Cystatin-B is a small inhibitor of cysteine proteases, taken here from a bony fish of the group Clupeocephala. The site combines one face of a helix, the neighbouring strands and two loops.

Target sequence: MLCGGTSQAKEADQEIQQLCDSMKPHAEQKAGKTYDVFTARSYKTQVVAGTNYFIKVHVGGDDHVHLRVHKQLPCNGGETSLSAMQQSKTHHDPIEFF

The binder is an antibody Fv, starting as: VH: QVQLVQSGAEVKKPGSSVKVSCKASGGIFGDLELSWVRQAPGQGLEWMGSIIPALGTANYAQKFQGRVTITADESTSTAYMELSSLRSEDTAVYYCAREGLLNTYHWGQGTLVTVSS VL: DIQMTQSPSSVSASVGDRVTITCRASQGIGNILNWYQQKPGKAPKLLIYAGSTLQSGVPSRFSGSGSGTDFTLTISSLQPEDFATYYCQQPKNGWTFGQGTKVEIK

Modelled complex:
Amino acid sequence: MLCGGTSQAKEADQEIQQLCDSMKPHAEQKAGKTYDVFTARSYKTQVVAGTNYFIKVHVGGDDHVHLRVHKQLPCNGGETSLSAMQQSKTHHDPIEFF
Amino acid sequence: QVQLVQSGAEVKKPGSSVKVSCKASGGIFGDLELSWVRQAPGQGLEWMGSIIPALGTANYAQKFQGRVTITADESTSTAYMELSSLRSEDTAVYYCAREGLLNTYHWGQGTLVTVSS
Amino acid sequence: DIQMTQSPSSVSASVGDRVTITCRASQGIGNILNWYQQKPGKAPKLLIYAGSTLQSGVPSRFSGSGSGTDFTLTISSLQPEDFATYYCQQPKNGWTFGQGTKVEIK
């Protein structure tokens, strides 16, 4: 499990953006507002009985949110869910596990 | 855009081995399951095994246990399937398929392996 | 190992017909069952996952039902592009495919 070295955030790609698009309605519900901009910037992963994705998403101006999205193992159905969210982040705020 | 590109077709003799590669471009490689499935001419789909590259642990169908080895190299985003002790019945198209984040699978184009004397 | 028994092995049908394909698992798999469509020379395409959830971009004439051990794929009004082979697949414990159902023009 441990590989050594320091984990770094990865740049978001089209697959991460698609995941974010599917989570957007849930993020809007949690935030109590709509987002005209919802662009994934970067992410980190955490392997736990499945995988947690911690994603920095640009939502306009310098405003960002950090999403925690859990993806189940295939044997458990493989579903994704938005399990937590942090608002009022900047592009400089590092992705931390939460 | 996730793409899985497989190595080219191969012609092999009985008793030899074949190693097929599957390179992922775009998307996540290490955290998601990648499976190998084959299809003999005119036949159905047959799962051979899978790997989660970050964990390094492969799981094999009982039929292929002992003859198939599935590996992955995260640095090149490439998975491999090696089938040994080839027989004519192993003539098939071999596909890789990687689990997608949104309950889908991304499939390679397939690699024809022909086993003949 | 979970065996998947698919029936019928082939269906001869006309455009506009309703087609029903069944799949039975040798033990309970909840709703963890997928349906694939495959055309000659192409990789399989996922149509339905979780027994009944339609994959994005798949026409609504496709539907899935069932849970536990008995599952059904229905094409409500067959179109010319639907002539293909269909497979059920369980991903709960390894993968197992049904033997396939070929849907042909009558």

Binder residues are marked HC (heavy chain) or LC (light chain), and unmarked residues are the target's. Numbering is sequential along each chain and follows no antibody scheme. All structures and outcomes here are computed predictions, not laboratory measurements.

## Variant 1: HC N103R

HC N103R leaves predicted affinity about the same. The asparagine hydrogen-bonds to the backbone of loop residues Gly77 and Gly78. Arginine keeps the Gly77 bond, lies along the loop and forms a salt bridge with Glu79. These additions bring no net benefit, so the starting design stays.

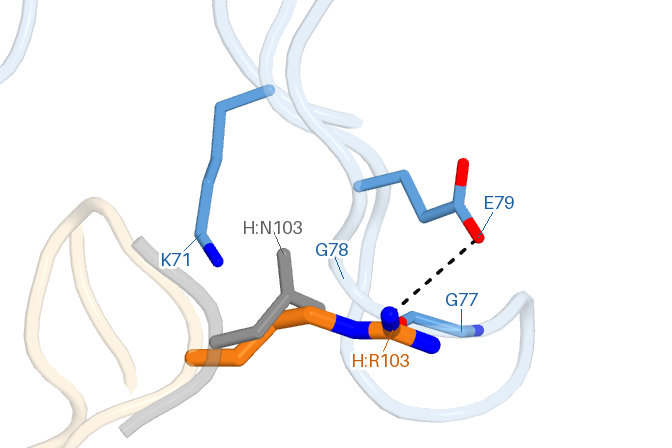
HC N103R, with the old side chain gray, the new one orange, and target residues Lys71, Gly77, Gly78 and Glu79 blue. Dashes in these pictures mark polar contacts in a single prediction; the text follows the consensus of the predictions, so the two can differ.

## Variant 2: HC I28M

With HC I28M, in CDR-H1, predicted affinity is essentially unchanged. Isoleucine rests against Ile16, Tyr43 and Tyr53, whereas methionine finds no lasting partner. The contacts do not explain why this loss is tolerated. Isoleucine is retained.

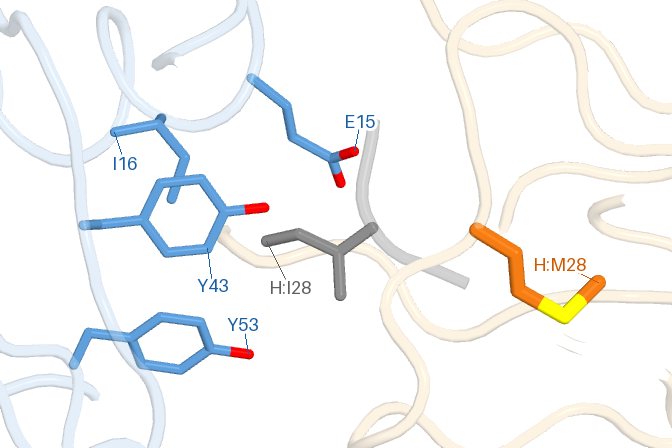
HC I28M beside Glu15, Ile16, Tyr43 and Tyr53.

## Variant 3: HC L101T

The CDR-H3 change HC L101T makes predicted affinity far lower. Leucine sits where helix meets sheet, against Glu15, Ile16, Leu19 and Tyr53. With threonine, the antibody cannot be placed reliably. A smaller, polar side chain probably covers this largely hydrophobic patch poorly.

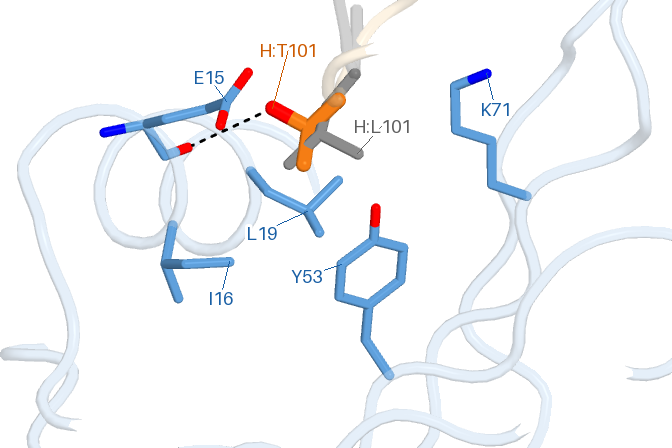
HC L101T among Glu15, Ile16, Leu19 and Tyr53.

## Variant 4: HC D31E

HC D31E, in CDR-H1, gives higher predicted affinity. Both acids lie against strand residues Thr45 and Thr51, but glutamate also hydrogen-bonds to Thr45, plausibly because its extra methylene extends its reach. Nearby, the HC Gly27 backbone gains a bond to Lys10, and HC Ile28 meets Glu15. This becomes the best design so far.

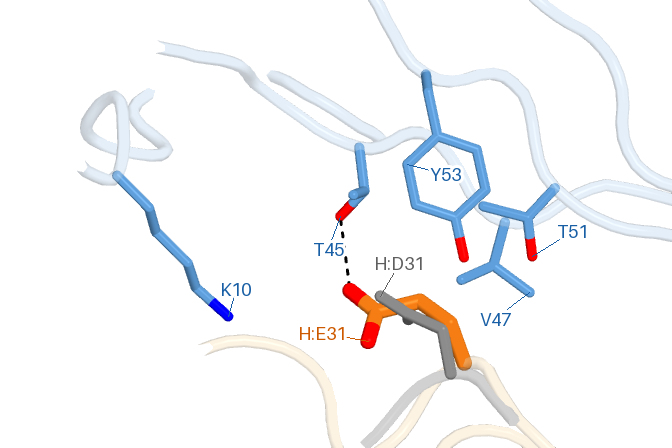
HC D31E near Lys10, Thr45 and Thr51.

## Variant 5: HC L32F, R98Y and L101R

When HC L32F, R98Y and L101R are combined, predicted affinity is much lower. Beforehand, HC Leu32 touches Lys71, HC Arg98 pairs with Glu15, and HC Leu101 covers the hydrophobic patch. The variant has no dependable pose. Removing a salt bridge and pushing a charge into the patch are likely costs, though neither is tested alone.

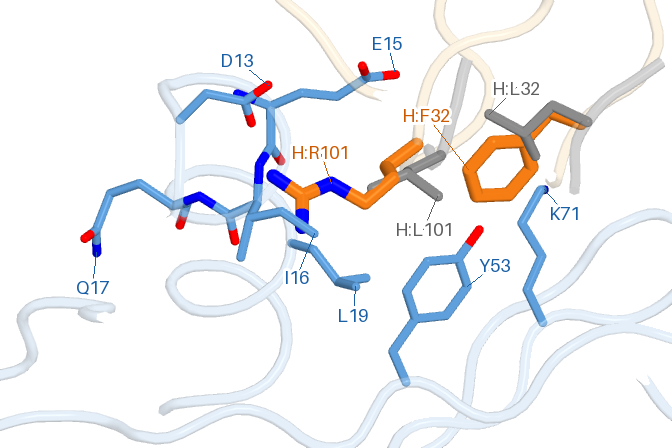
HC L101R and L32F, overlaid on the earlier pose, with Glu15, Leu19, Tyr53 and Lys71.

## Variant 6: HC G27S and L101I

Pairing HC G27S with L101I yields higher predicted affinity. Serine keeps glycine's backbone bond to Lys10 and adds hydrogen bonds to Asp13 and Tyr43. Isoleucine gives up leucine's contact with Ile16, but still meets Glu15, Leu19 and Tyr53, and its backbone bonds to Glu15 and Lys71. HC Ile28 leaves Tyr43.

The gain may come from adding polar bonds while the patch stays covered, but neither change can be credited separately. Both are carried forward.

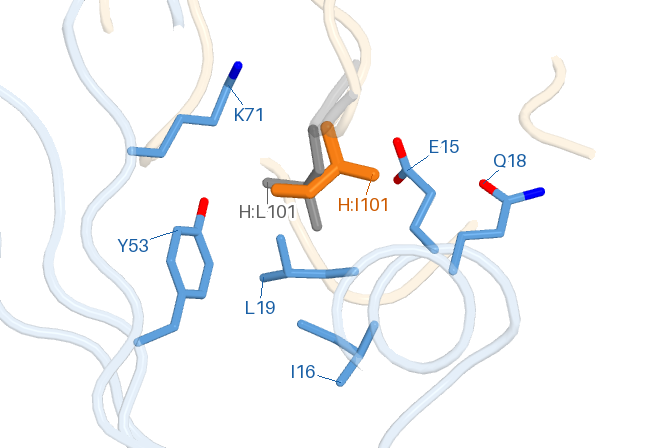
HC L101I among Glu15, Leu19, Tyr53 and Lys71.

## Variant 7: HC E31F, E99V and H106Y

For HC E31F, E99V and H106Y together, predicted affinity is far lower. In the best design so far, HC Glu31 forms a salt bridge with Lys10, and HC Glu99 another with Lys71. Phenylalanine offers only packing against Thr45 and Val47, valine makes no stable contact, and HC position 106 remains peripheral. HC Ser27 also loses hydrogen bonds. New contacts from HC Asn103 and LC Lys92 apparently cannot offset these losses.

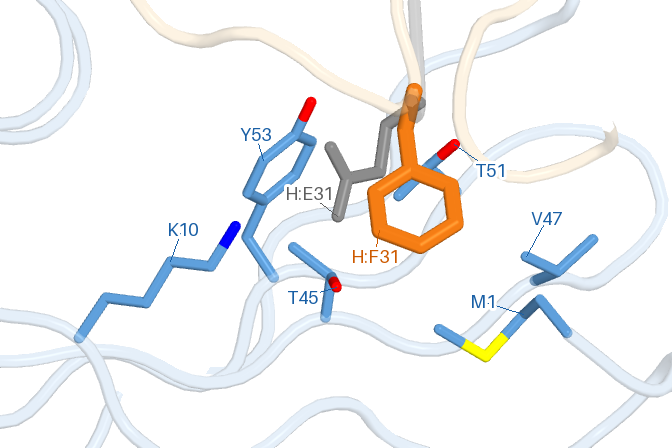
HC E31F near Lys10, Thr45, Val47 and Thr51.

## Variant 8: HC G100P and LC I32E

HC G100P with LC I32E sends predicted affinity sharply lower. The glycine, in CDR-H3, only grazes Glu15 and Lys71, while the isoleucine, in CDR-L1, lies against Asn76 and Gly77. The new complex is too uncertain to read. Proline may distort CDR-H3, or glutamate may be a poor substitute for nonpolar packing.

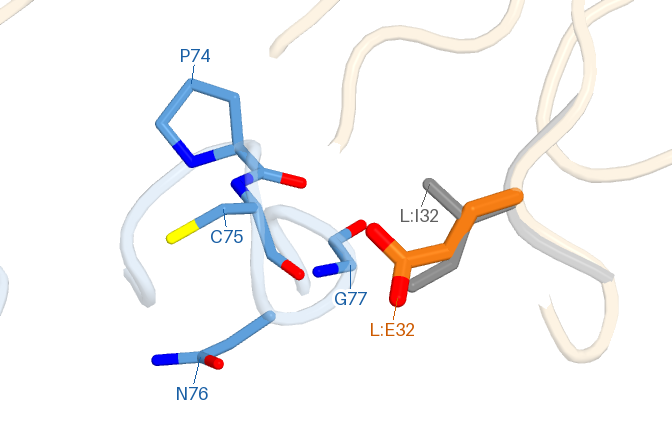
LC I32E, overlaid on the earlier pose, beside the loop from Pro74 to Gly77.

## Variant 9: HC E99Q

With HC E99Q alone, predicted affinity is lower. Glutamine preserves the packing against Lys71 and Pro74 but cannot form the salt bridge with Lys71, and HC Leu102 loses touch with Ser22. Because amide and acid are almost the same shape, the comparison suggests that the charge itself matters.

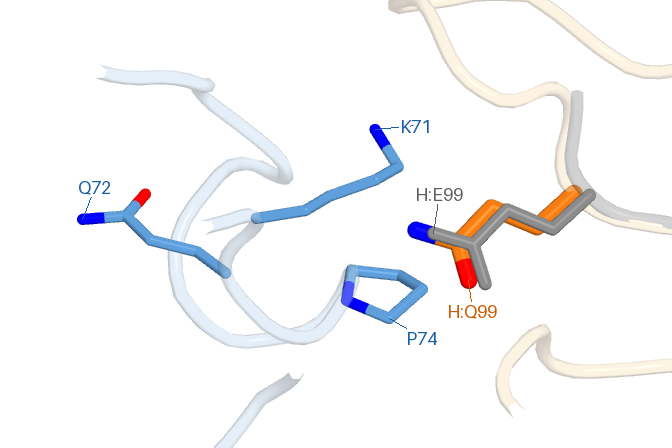
HC E99Q beside Lys71, Gln72 and Pro74.

## Variant 10: HC E31Y, HC R98P and LC I32L

Combining HC E31Y, HC R98P and LC I32L results in much lower predicted affinity. The changes remove the salt-bridge partners of Lys10 and Glu15 and reshape the side chain facing Asn76 and Gly77. No trustworthy pose emerges, so lost charge pairs and a proline-strained CDR-H3 remain only possible explanations.

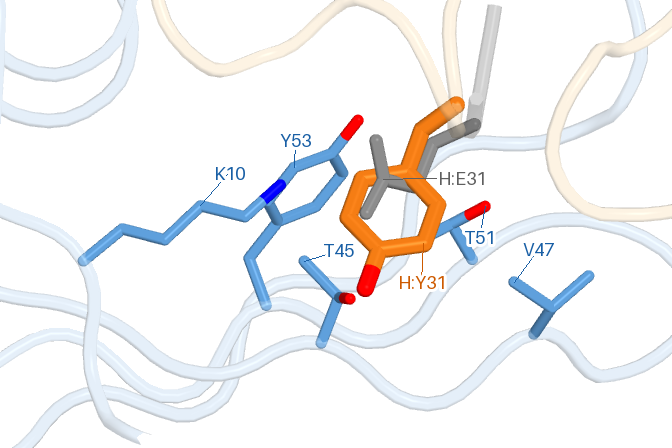
HC E31Y, overlaid on the earlier pose, near Lys10, Thr45 and Thr51.

## Variant 11: HC L55S, HC H106F and LC P91N

After HC L55S, HC H106F and LC P91N, predicted affinity is higher. Serine abandons leucine's contact with Val47. Like the residues they replace, HC Phe106 merely brushes Glu15, and LC Asn91 skims Pro74 and Cys75.

Elsewhere, HC Ser27 gains a bond to the Glu11 backbone and engages Tyr43 more closely, while HC Val2, HC Leu102 and LC Ile32 lose some packing. Contacts at the changed positions do not explain the gain, which may be indirect. All three changes enter the best design so far.

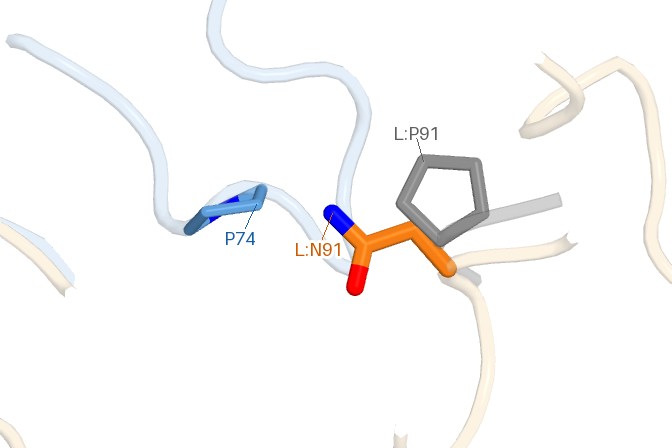
LC P91N beside Pro74.

## Variant 12: HC A54I

HC A54I, in CDR-H2, makes little difference to predicted affinity and is not kept. Alanine hardly reaches Val47, whereas isoleucine packs against it. Together with the previous variant, this suggests that covering Val47 is worth little.

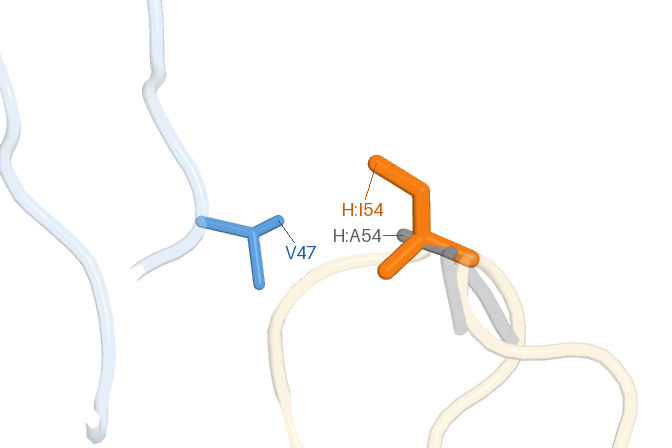
HC A54I beside Val47.

## Variant 13: HC S27F

HC S27F leads to lower predicted affinity. Serine hydrogen-bonds to Glu11, Asp13 and Tyr43, all of which phenylalanine scarcely touches. HC Glu33 also loses its contact with Pro74. A bulky ring without a polar group seems ill suited to this polar corner.

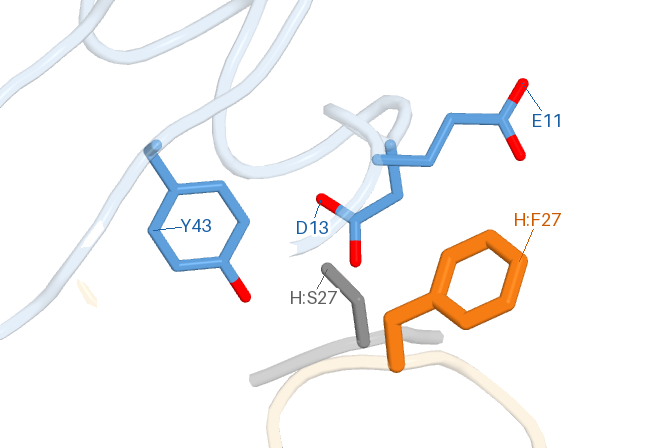
HC S27F with Glu11, Asp13 and Tyr43.

## Variant 14: HC S27N

With HC S27N, predicted affinity holds roughly level. Asparagine retains the bond to the Glu11 backbone and its own backbone bond to Asp13, though it drops the Tyr43 contacts. A compact polar residue that holds the loop therefore appears sufficient. Serine stays.

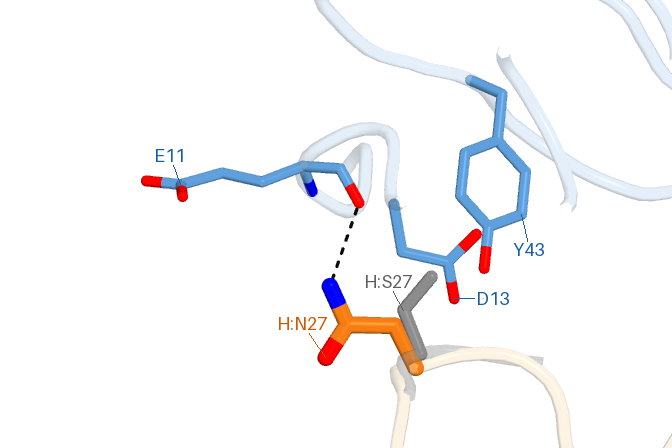
HC S27N with Glu11, Asp13 and Tyr43.

## Variant 15: HC I28T and E31L

Together, HC I28T and E31L leave predicted affinity lower. Threonine trades packing against Glu15 and Ile16 for hydrogen bonds to Asp13, while neighbouring HC Ser27 loses part of its network. Leucine touches Thr45 and Val47 but lacks glutamate's Lys10 salt bridge and Thr45 hydrogen bond. Either change could be responsible.

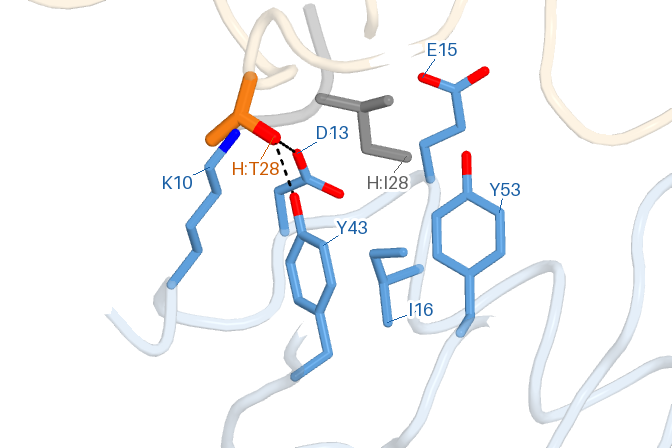
HC I28T near Asp13, Glu15, Ile16 and Tyr43.

## Variant 16: HC Y105I and LC I32F

The variant with HC Y105I and LC I32F has far lower predicted affinity. The tyrosine's glancing contact with Pro74 disappears, while phenylalanine meets Cys75 as LC Ile32 does. The clearer losses lie elsewhere: HC Glu99 parts from Lys71, and HC Glu33 from Pro74. One or both changes may shift the binding loops, at a cost that new contacts from HC Val2, HC Ser27 and HC Asn103 do not repay.

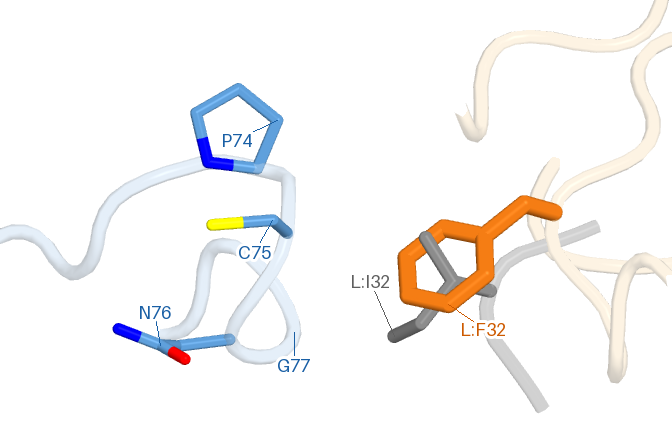
LC I32F beside Pro74, Cys75, Asn76 and Gly77.

## What the target wants

The best design overall is variant 11, carrying HC G27S, D31E, L55S, L101I and H106F, plus LC P91N. Its predicted affinity is far higher than the starting design's, and its interface is modelled with confidence.

Final sequence: VH: QVQLVQSGAEVKKPGSSVKVSCKASGSIFGELELSWVRQAPGQGLEWMGSIIPASGTANYAQKFQGRVTITADESTSTAYMELSSLRSEDTAVYYCAREGILNTYFWGQGTLVTVSS VL: DIQMTQSPSSVSASVGDRVTITCRASQGIGNILNWYQQKPGKAPKLLIYAGSTLQSGVPSRFSGSGSGTDFTLTISSLQPEDFATYYCQQNKNGWTFGQGTKVEIK

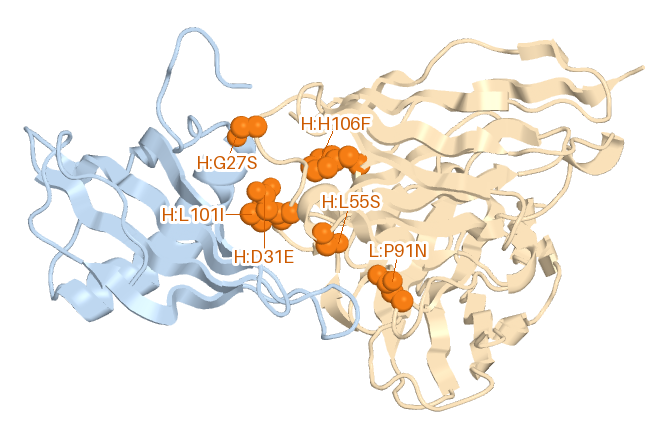
The final complex, with the target pale blue, the binder pale orange and side chains that differ from the start as orange spheres.

CDR-H1 and CDR-H3 carry the interface. The predictions favor leucine or isoleucine at HC 101, over Leu19 and Tyr53, with HC Leu102 alongside on the helix. Around this patch they favor complementary charges: glutamate at HC 99 for Lys71, and glutamate rather than aspartate at HC 31 for Thr45 and Lys10. HC Arg98 pairs with Glu15 and seems worth keeping, although it is never changed alone. At HC 27 they favor a compact hydrogen-bonding residue, serine or asparagine.

Extra contact with Val47 or Glu79 brings no predicted benefit. The predictions disfavor threonine in the hydrophobic patch, a neutral residue at HC 99 and phenylalanine at HC 27. Less directly, the combined variants warn against prolines in CDR-H3, arginine at HC 101, hydrophobic residues at HC 31, and replacing HC Tyr105 and LC Ile32 together.